Tuning a nanobody against a DUF1653 protein

A lone tryptophan lies on a strand of the target, a DUF1653 domain-containing protein from a Candidatus Dojkabacteria bacterium, in a site it shares with phenylalanines and many charged residues. The binder is a 120-residue nanobody, numbered sequentially rather than by an antibody scheme. Nothing here is measured: structures and effects on binding are all computed predictions.

Target: MKKSYEELQILLTNASEQIKLGSYWTHYKNPNKKYEIKDLVIIEETEKVGIVYESEDNPGIKFLRPFEEFFEDVEFEEKIIKRFRPLS

Starting design, the first lead: EVQLAESGGGLVEPGGSLRLSCAASGRINGIFNSGWGRQAPGKQRELVATINFLGRTRYVDSVKGRFTISRDNAKNTVYLQMNSLKPEDTAVYYCNAYYSSSPGNVEDSWGQGTQVTVSS

Predicted starting complex, target first:
């Protein structure tokens, strides 16, 4: 069943209350590099929120990751760690 | 700020079982992941089991098949069922929450810990 535009806007509003555009984050594989949150979008095929982010070192290239994957724990070197962590 | 209250630790013989509980309260905008970490003497604290907001669980290899994490959303409580306990499981166990405290604020918080000792 396809969501209405009103339902999609509620999803985006809820996500914006949890992660802020312009905030900086580190990725577990490259903790010295910063990624800026550029946008929150709806991934049309799944109708779920996606987070658009950009490496500070490589401006102009944007990546998209589903909201739940952005905040997911990952297994790395036999440990459970956070995929992304906020910079203060 | 979230407050995480652990309970259920204690002394148990090898092969025994314990169930840890963690009640979350306070200012919580949304929880991304809940989990349990442990810190053995002389070691760094490490996550051993997590459950995300969609219910997906993850475990480190050393506890797979023996530990089960679960959540009761109505009570805002996370549990760790620990079976077939070994002396190597001796540690302080800490509840963990990775959550939004307010718009634009994401926190990684730990409880005060509960001691689990596995000894004959």
């Amino acid at each position: 069943m396809k969501k209405s535009y009103e339902e999609l806007q509620i999803l985006l509003t809820n996500a914006s209350e949890q992660i802020k555009l312009g905030s900086y984050w580190t990725h577990y594989k490259n903790p010295n590099k910063k990624y800026e949150i550029k946008d929150l979008v709806i991934i049309e095929e799944t109708e779920k929120v996606g987070i658009v982010y950009e490496s500070e070192d490589n401006p102009g290239i944007k990546f998209l990751r589903p909201f739940e994957e952005f905040f997911e724990d990952v297994e790395f070197e036999e440990k459970i760690i956070k995929r992304f962590r906020p910079l203060s | 700020e979230v407050q995480l209250a652990e309970s259920g630790g204690g002394l148990v013989e090898p092969g025994g079982s314990l169930r840890l509980s963690c009640a979350a309260s306070g200012r919580i905008n949304g929880i991304f992941n809940s989990g349990w970490g442990r810190q053995a003497p002389g070691k760094q604290r490490e996550l051993v089991a997590t459950i995300n907001f969609l219910g997906r669980t993850r475990y480190v290899d050393s506890v797979k098949g023996r530990f089960t994490i679960s959540r009761d959303n109505a009570k805002n409580t996370v549990y760790l069922q620990m079976n077939s306990l070994k002396p190597e499981d001796t540690a302080v166990y800490y509840c963990n929450a990775y959550y939004s405290s307010s718009p634009g604020n994401v926190e990684d918080s730990w409880g005060q810990g509960t001691q689990v000792t596995v000894s004959s």

Problem 1. Does N29G+Y59D+G104P+V106L undermine what the current lead does well?

Solution. Yes, it is predicted to undermine it severely. In the lead, Asn29 in CDR1 hydrogen-bonds to the backbone of target Glu17, and Val106 in CDR3 rests on target Trp25 and Pro86, while Tyr59 and Gly104 only graze the surface. The variant has no reliable pose. Proline may restrict CDR3, but no single substitution can be blamed.

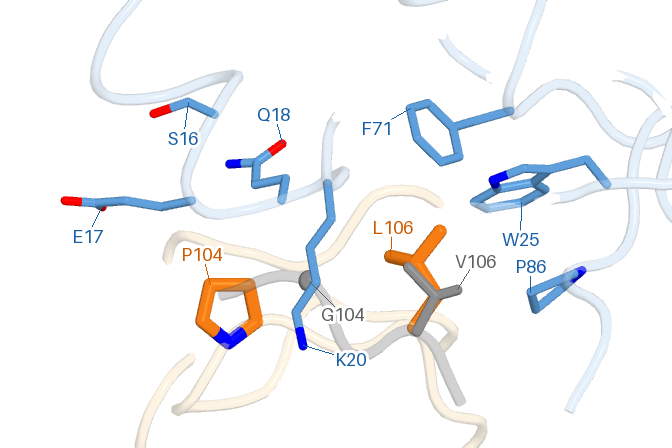
V106L and G104P near target Glu17, Trp25 and Pro86, with old side chains gray, new ones orange and target residues blue. The close-ups each come from a single predicted structure, whose polar contacts are dashed; the text follows the consensus of the predictions, so the two can differ.

Problem 2. How would N33H+G104N change the interaction with the target?

Solution. It is expected to weaken it greatly. The lead's Asn33 in CDR1 bonds to the backbone of target Phe71 and lies against target Asp73. A histidine ring may fit poorly there, or CDR3 may need the flexibility of Gly104; without a dependable pose, both remain guesses.

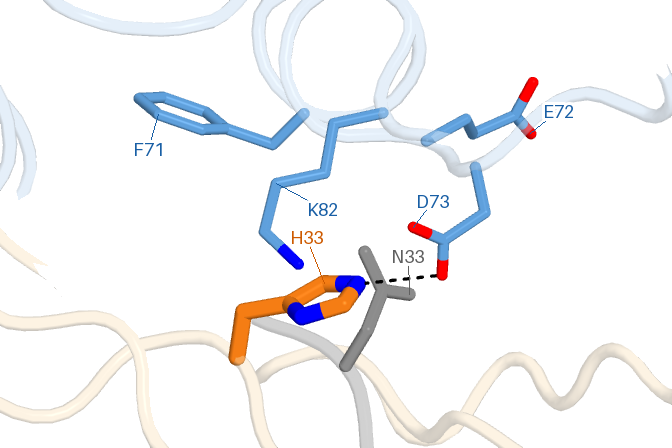
N33H beside target Phe71, Asp73 and Lys82.

Problem 3. Is complex formation favoured or disfavoured by F32M+F53Y+Y98P+V106I?

Solution. Strongly disfavoured, in the prediction. The lead's Phe32 nestles against target Gln18, Phe67 and Phe71, and its Phe53 meets target Glu68. Its Tyr98 lies on target Lys82 and Pro86 and bonds to the backbone of target Phe84. Proline offers neither ring aromaticity nor a hydroxyl, making it a plausible culprit, but the variant cannot be placed with confidence.

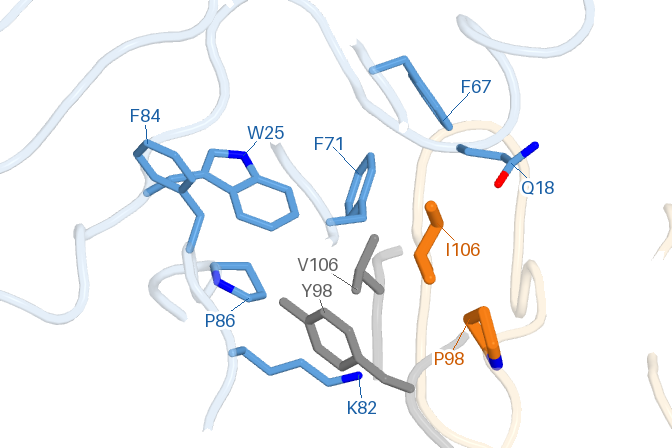
V106I and Y98P near target Trp25, Lys82, Phe84 and Pro86.

Problem 4. Should N33T+L54F+Y59F+S102G be considered a gain-of-binding variant?

Solution. Yes, it gains predicted binding and becomes the current lead. Thr33 stays against target Asp73 but hydrogen-bonds to target Lys82 instead of the Phe71 backbone. In CDR2, Phe54 and Phe59 keep their predecessors' contacts. Near Gly102, binder Ser100 gains a bond to the backbone of target Gln18, and binder Pro103 reaches target Lys20. The credit belongs to the set.

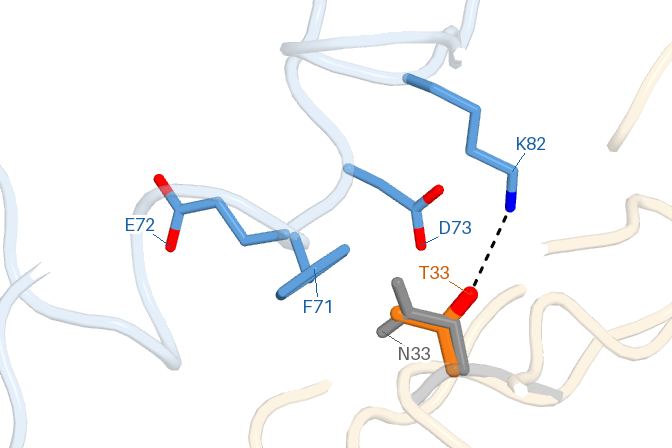
N33T beside target Phe71, Asp73 and Lys82.

Problem 5. Is my colleague right that F32L+N96L should bind more poorly than the current lead?

Solution. Yes, predicted binding is far poorer. Leucine removes the binder's aromatic ring from target Phe67 and Phe71, while N96L puts a nonpolar group where asparagine brushes charged target Lys82. Either could be costly, and no trustworthy pose emerges to separate them.

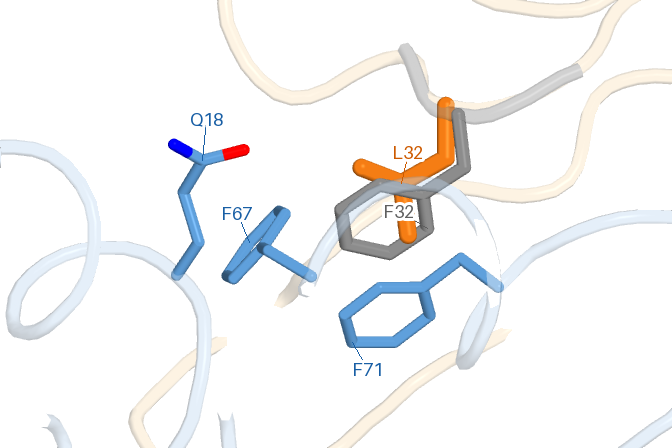
F32L, laid onto the earlier design's pose, with target Gln18, Phe67 and Phe71.

Problem 6. Does N29L+Y98L undermine the current lead's hold on the target?

Solution. Yes, the modelled loss is large. Leu29 loses the bond to target Glu17 and finds no stable partner. Leu98 still meets target Phe71 and Lys82 but gives up target Pro86 and the Phe84 backbone bond. A salt bridge from binder Lys64 to target Glu75 also disappears. Leucine side chains cannot hydrogen-bond, which probably matters at one or both positions.

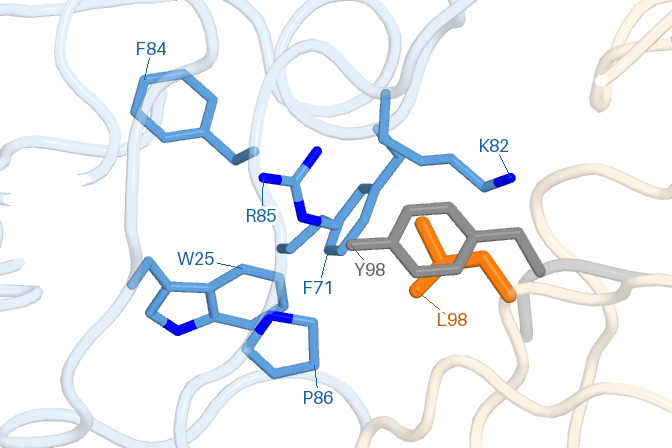
Y98L among target Phe71, Lys82, Phe84 and Pro86.

Problem 7. How would N29L+T33N+F54L+G102S change the interaction?

Solution. It would weaken it, by prediction. Leu29 only skims target Glu17, and the other substitutions restore starting residues. Asn33 trades target Lys82 for the Phe71 backbone again, Leu54 stays on target Glu68, and binder Ser100 loses its bond to target Gln18. The lost hydrogen bonds may contribute, though this step isolates none.

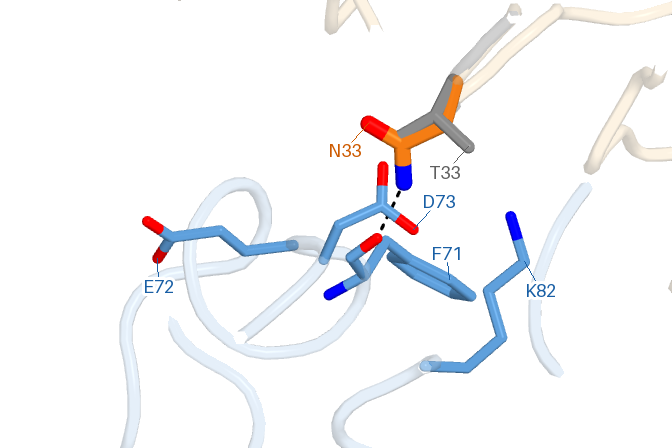
T33N beside target Phe71, Asp73 and Lys82.

Problem 8. Is complex formation favoured or disfavoured by R56K?

Solution. Neither; computed binding is about the same, and the lead keeps Arg56. Lysine preserves this CDR2 position's salt bridge to target Glu72, suggesting that positive charge matters more than the group carrying it.

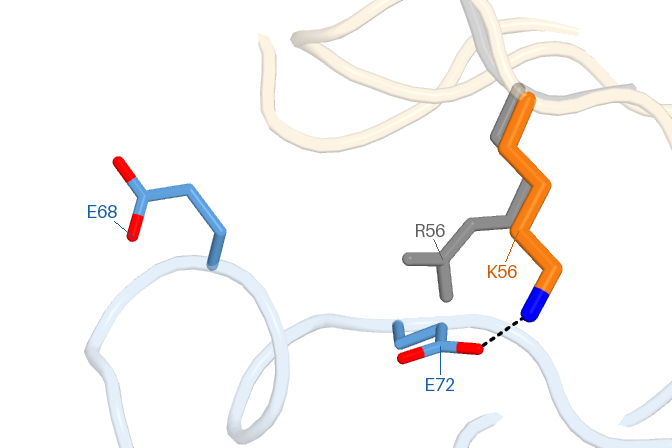
R56K with target Glu68 and Glu72.

Problem 9. Should G102V count as a gain-of-binding variant?

Solution. No, it loses predicted binding. Binder Gly102 merely grazes target Glu17 and Gln18, and valine makes no lasting contact. Its neighbours suffer, however: Ser100 lets go of target Gln18, and Pro103 of target Lys20. Branched valine probably disfavours a loop shape that glycine allows.

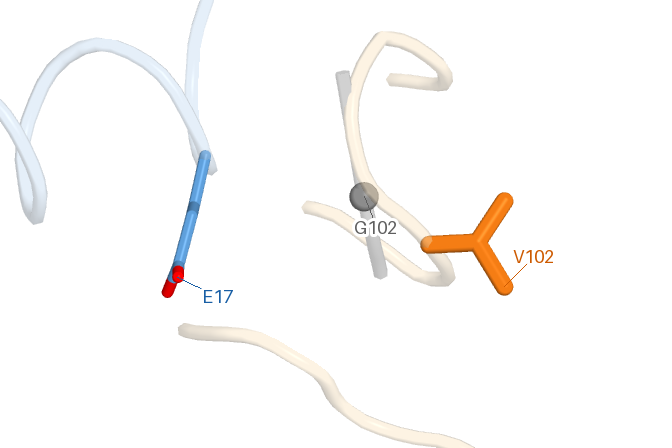
G102V near target Glu17.

Problem 10. A colleague expects F54Y+V106F to bind more poorly than the current lead. Is that so?

Solution. Yes, much more poorly in the model. Tyr54 stays on target Glu68, and Phe106 adds target Gln18 and Phe71 to valine's contacts. Yet binder Asn29 and Tyr98 lose their bonds to the target backbone. The added bulk may shift the binder, so more contact need not mean a better fit.

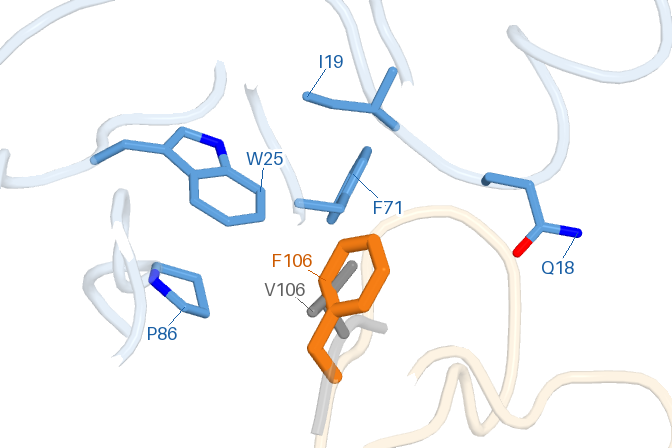
V106F among target Gln18, Trp25, Phe71 and Pro86.

Problem 11. Does G30F+P103N undermine what the current lead already achieves?

Solution. No, it is predicted to build on it, and becomes the current lead. Phe30 in CDR1 covers target Gln18, which glycine hardly reaches. Asn103 replaces proline's packing with a backbone-to-backbone bond to target Glu17, perhaps helped by the amide hydrogen that proline lacks. Binder Asn29 and Ser100 now bond to the side chain of target Gln18, and binder Phe53 reaches target Phe67. Either substitution, or both, may be responsible.

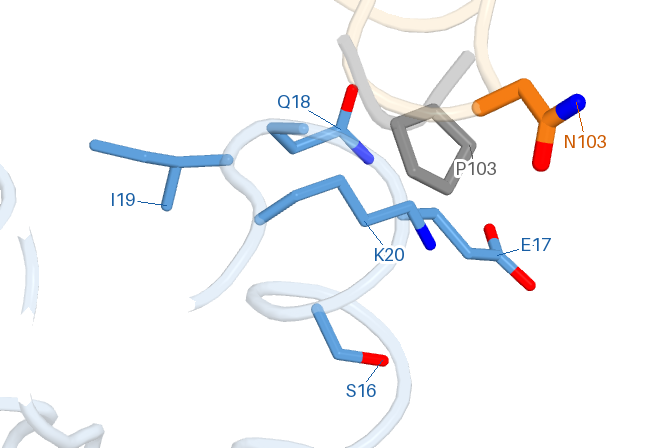
P103N beside target Glu17, Gln18 and Lys20.

Problem 12. How would N29K+F54W+R58K+Y98E change the interaction?

Solution. It is predicted to weaken it sharply. The lead's Arg58 in CDR2 both pairs with target Glu72 and bonds to the backbone of target Asp73, a double role lysine may struggle to fill. Glu98 discards tyrosine's ring, and Lys29 replaces a partner of target Gln18. With no credible pose, the cause stays open.

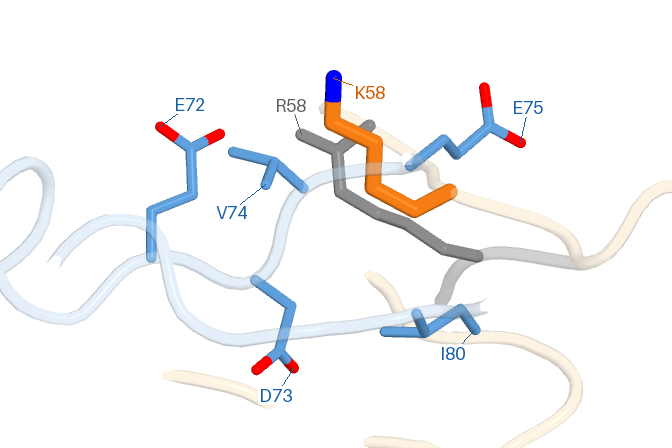
R58K near target Glu72, Asp73 and Glu75.

Problem 13. Is complex formation favoured or disfavoured by F32M?

Solution. Disfavoured, as computed. Binder Phe32 spans target Gln18, Phe67 and Phe71, whereas methionine holds only the last, and binder Val106 slips off target Pro86. Both side chains are hydrophobic, so this patch appears to prefer a broad, rigid ring.

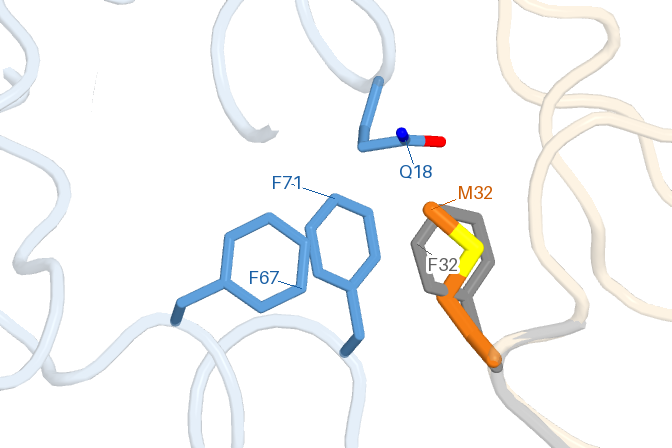
F32M with target Gln18, Phe67 and Phe71.

Problem 14. Should F54L be considered a gain-of-binding variant?

Solution. Yes, predicted binding improves, and this becomes the current lead. Both side chains lie against target Glu68, so the contacts do not explain the gain. It hints that Phe54 is a passenger in step 4, although the surrounding sequence differs.

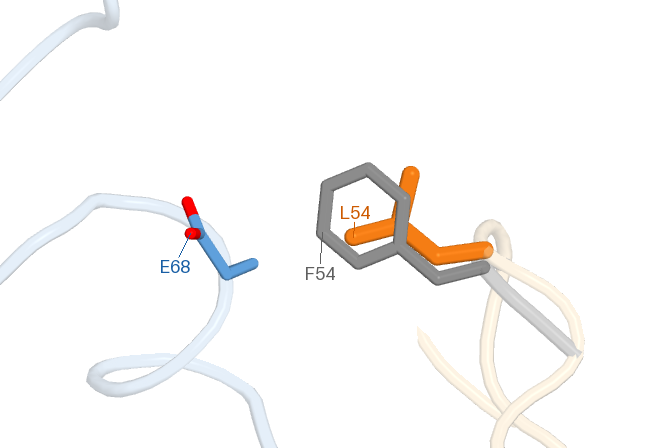
F54L beside target Glu68.

Problem 15. Would F32W+T33Y+F59M+S100D bind more poorly than the current lead, as my colleague thinks?

Solution. Yes, the predicted drop is steep. The binder's larger rings at 32 and 33 may crowd target Phe71 and Asp73, while Asp100 brings negative charge where serine bonds to target Gln18, next to Glu17. These are conjectures, since the variant has no convincing pose.

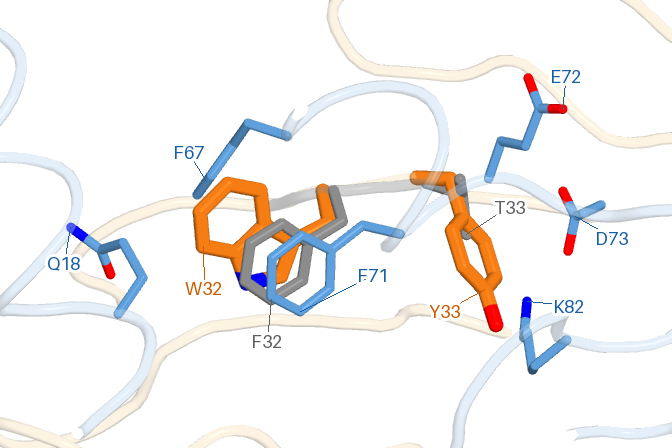
F32W and T33Y, laid onto the earlier design's pose, with target Phe67, Phe71, Asp73 and Lys82.

Problem 16. Does F30T+R56K undermine the current lead's strengths?

Solution. Yes, modelled binding weakens. Thr30 hydrogen-bonds to target Gln18 but loses phenylalanine's packing on that residue and target Phe67. Binder Thr33 and Ser100 also lose hydrogen bonds. Lys56 keeps the bridge to target Glu72 and is neutral alone in step 8, so F30T is the likelier cause.

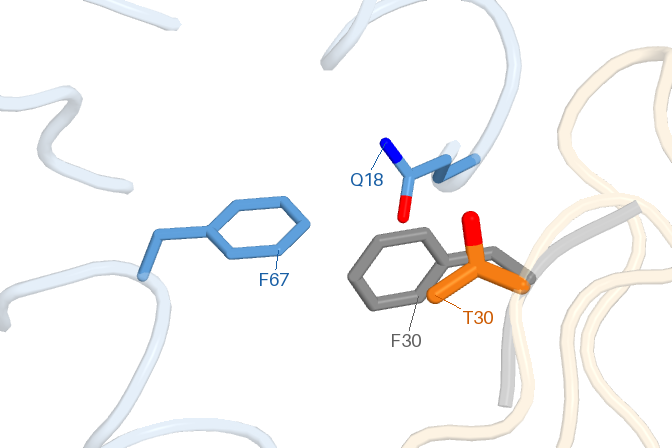
F30T with target Gln18 and Phe67.

The best design is the lead from step 14, predicted to bind far better than the start. It carries G30F+N33T+Y59F+S102G+P103N, with position 54 back at leucine.

Final design: EVQLAESGGGLVEPGGSLRLSCAASGRINFIFTSGWGRQAPGKQRELVATINFLGRTRFVDSVKGRFTISRDNAKNTVYLQMNSLKPEDTAVYYCNAYYSSGNGNVEDSWGQGTQVTVSS

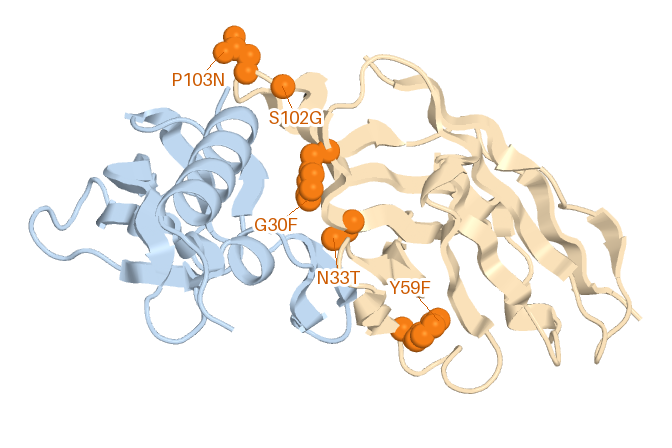
The final complex, with the target pale blue, the binder pale orange and side chains that differ from the start as orange spheres.

The predictions favour a binder that covers target Gln18, Phe67 and Phe71 with aromatic rings, supplied by Phe30, Phe32 and Phe53; the evidence is most direct at 32. Around them sit small polar side chains: Asn29 and Ser100 for target Gln18, and Thr33, Thr50 and Asn96 for target Asp73 and Lys82. Positive charges at binder 56 and 58 meet target Glu72, with lysine tolerated at 56, and binder Asp108 pairs with target Arg85. Leucine is preferred to phenylalanine at 54, and framework Leu47 and Val60 cover target Ile80.

In CDR3, the predictions favour Tyr98 for its packing and hydrogen bond, compact Val106 on target Trp25 and Pro86, and glycines at 102 and 104 in a loop whose backbone bonds to target Glu17. They argue against methionine at 32 and valine at 102. Less certainly, because these substitutions are tested only in combination, they also discourage replacing Asn29, Phe30, Tyr98 or Gly104, or adding bulk at 33 or 106.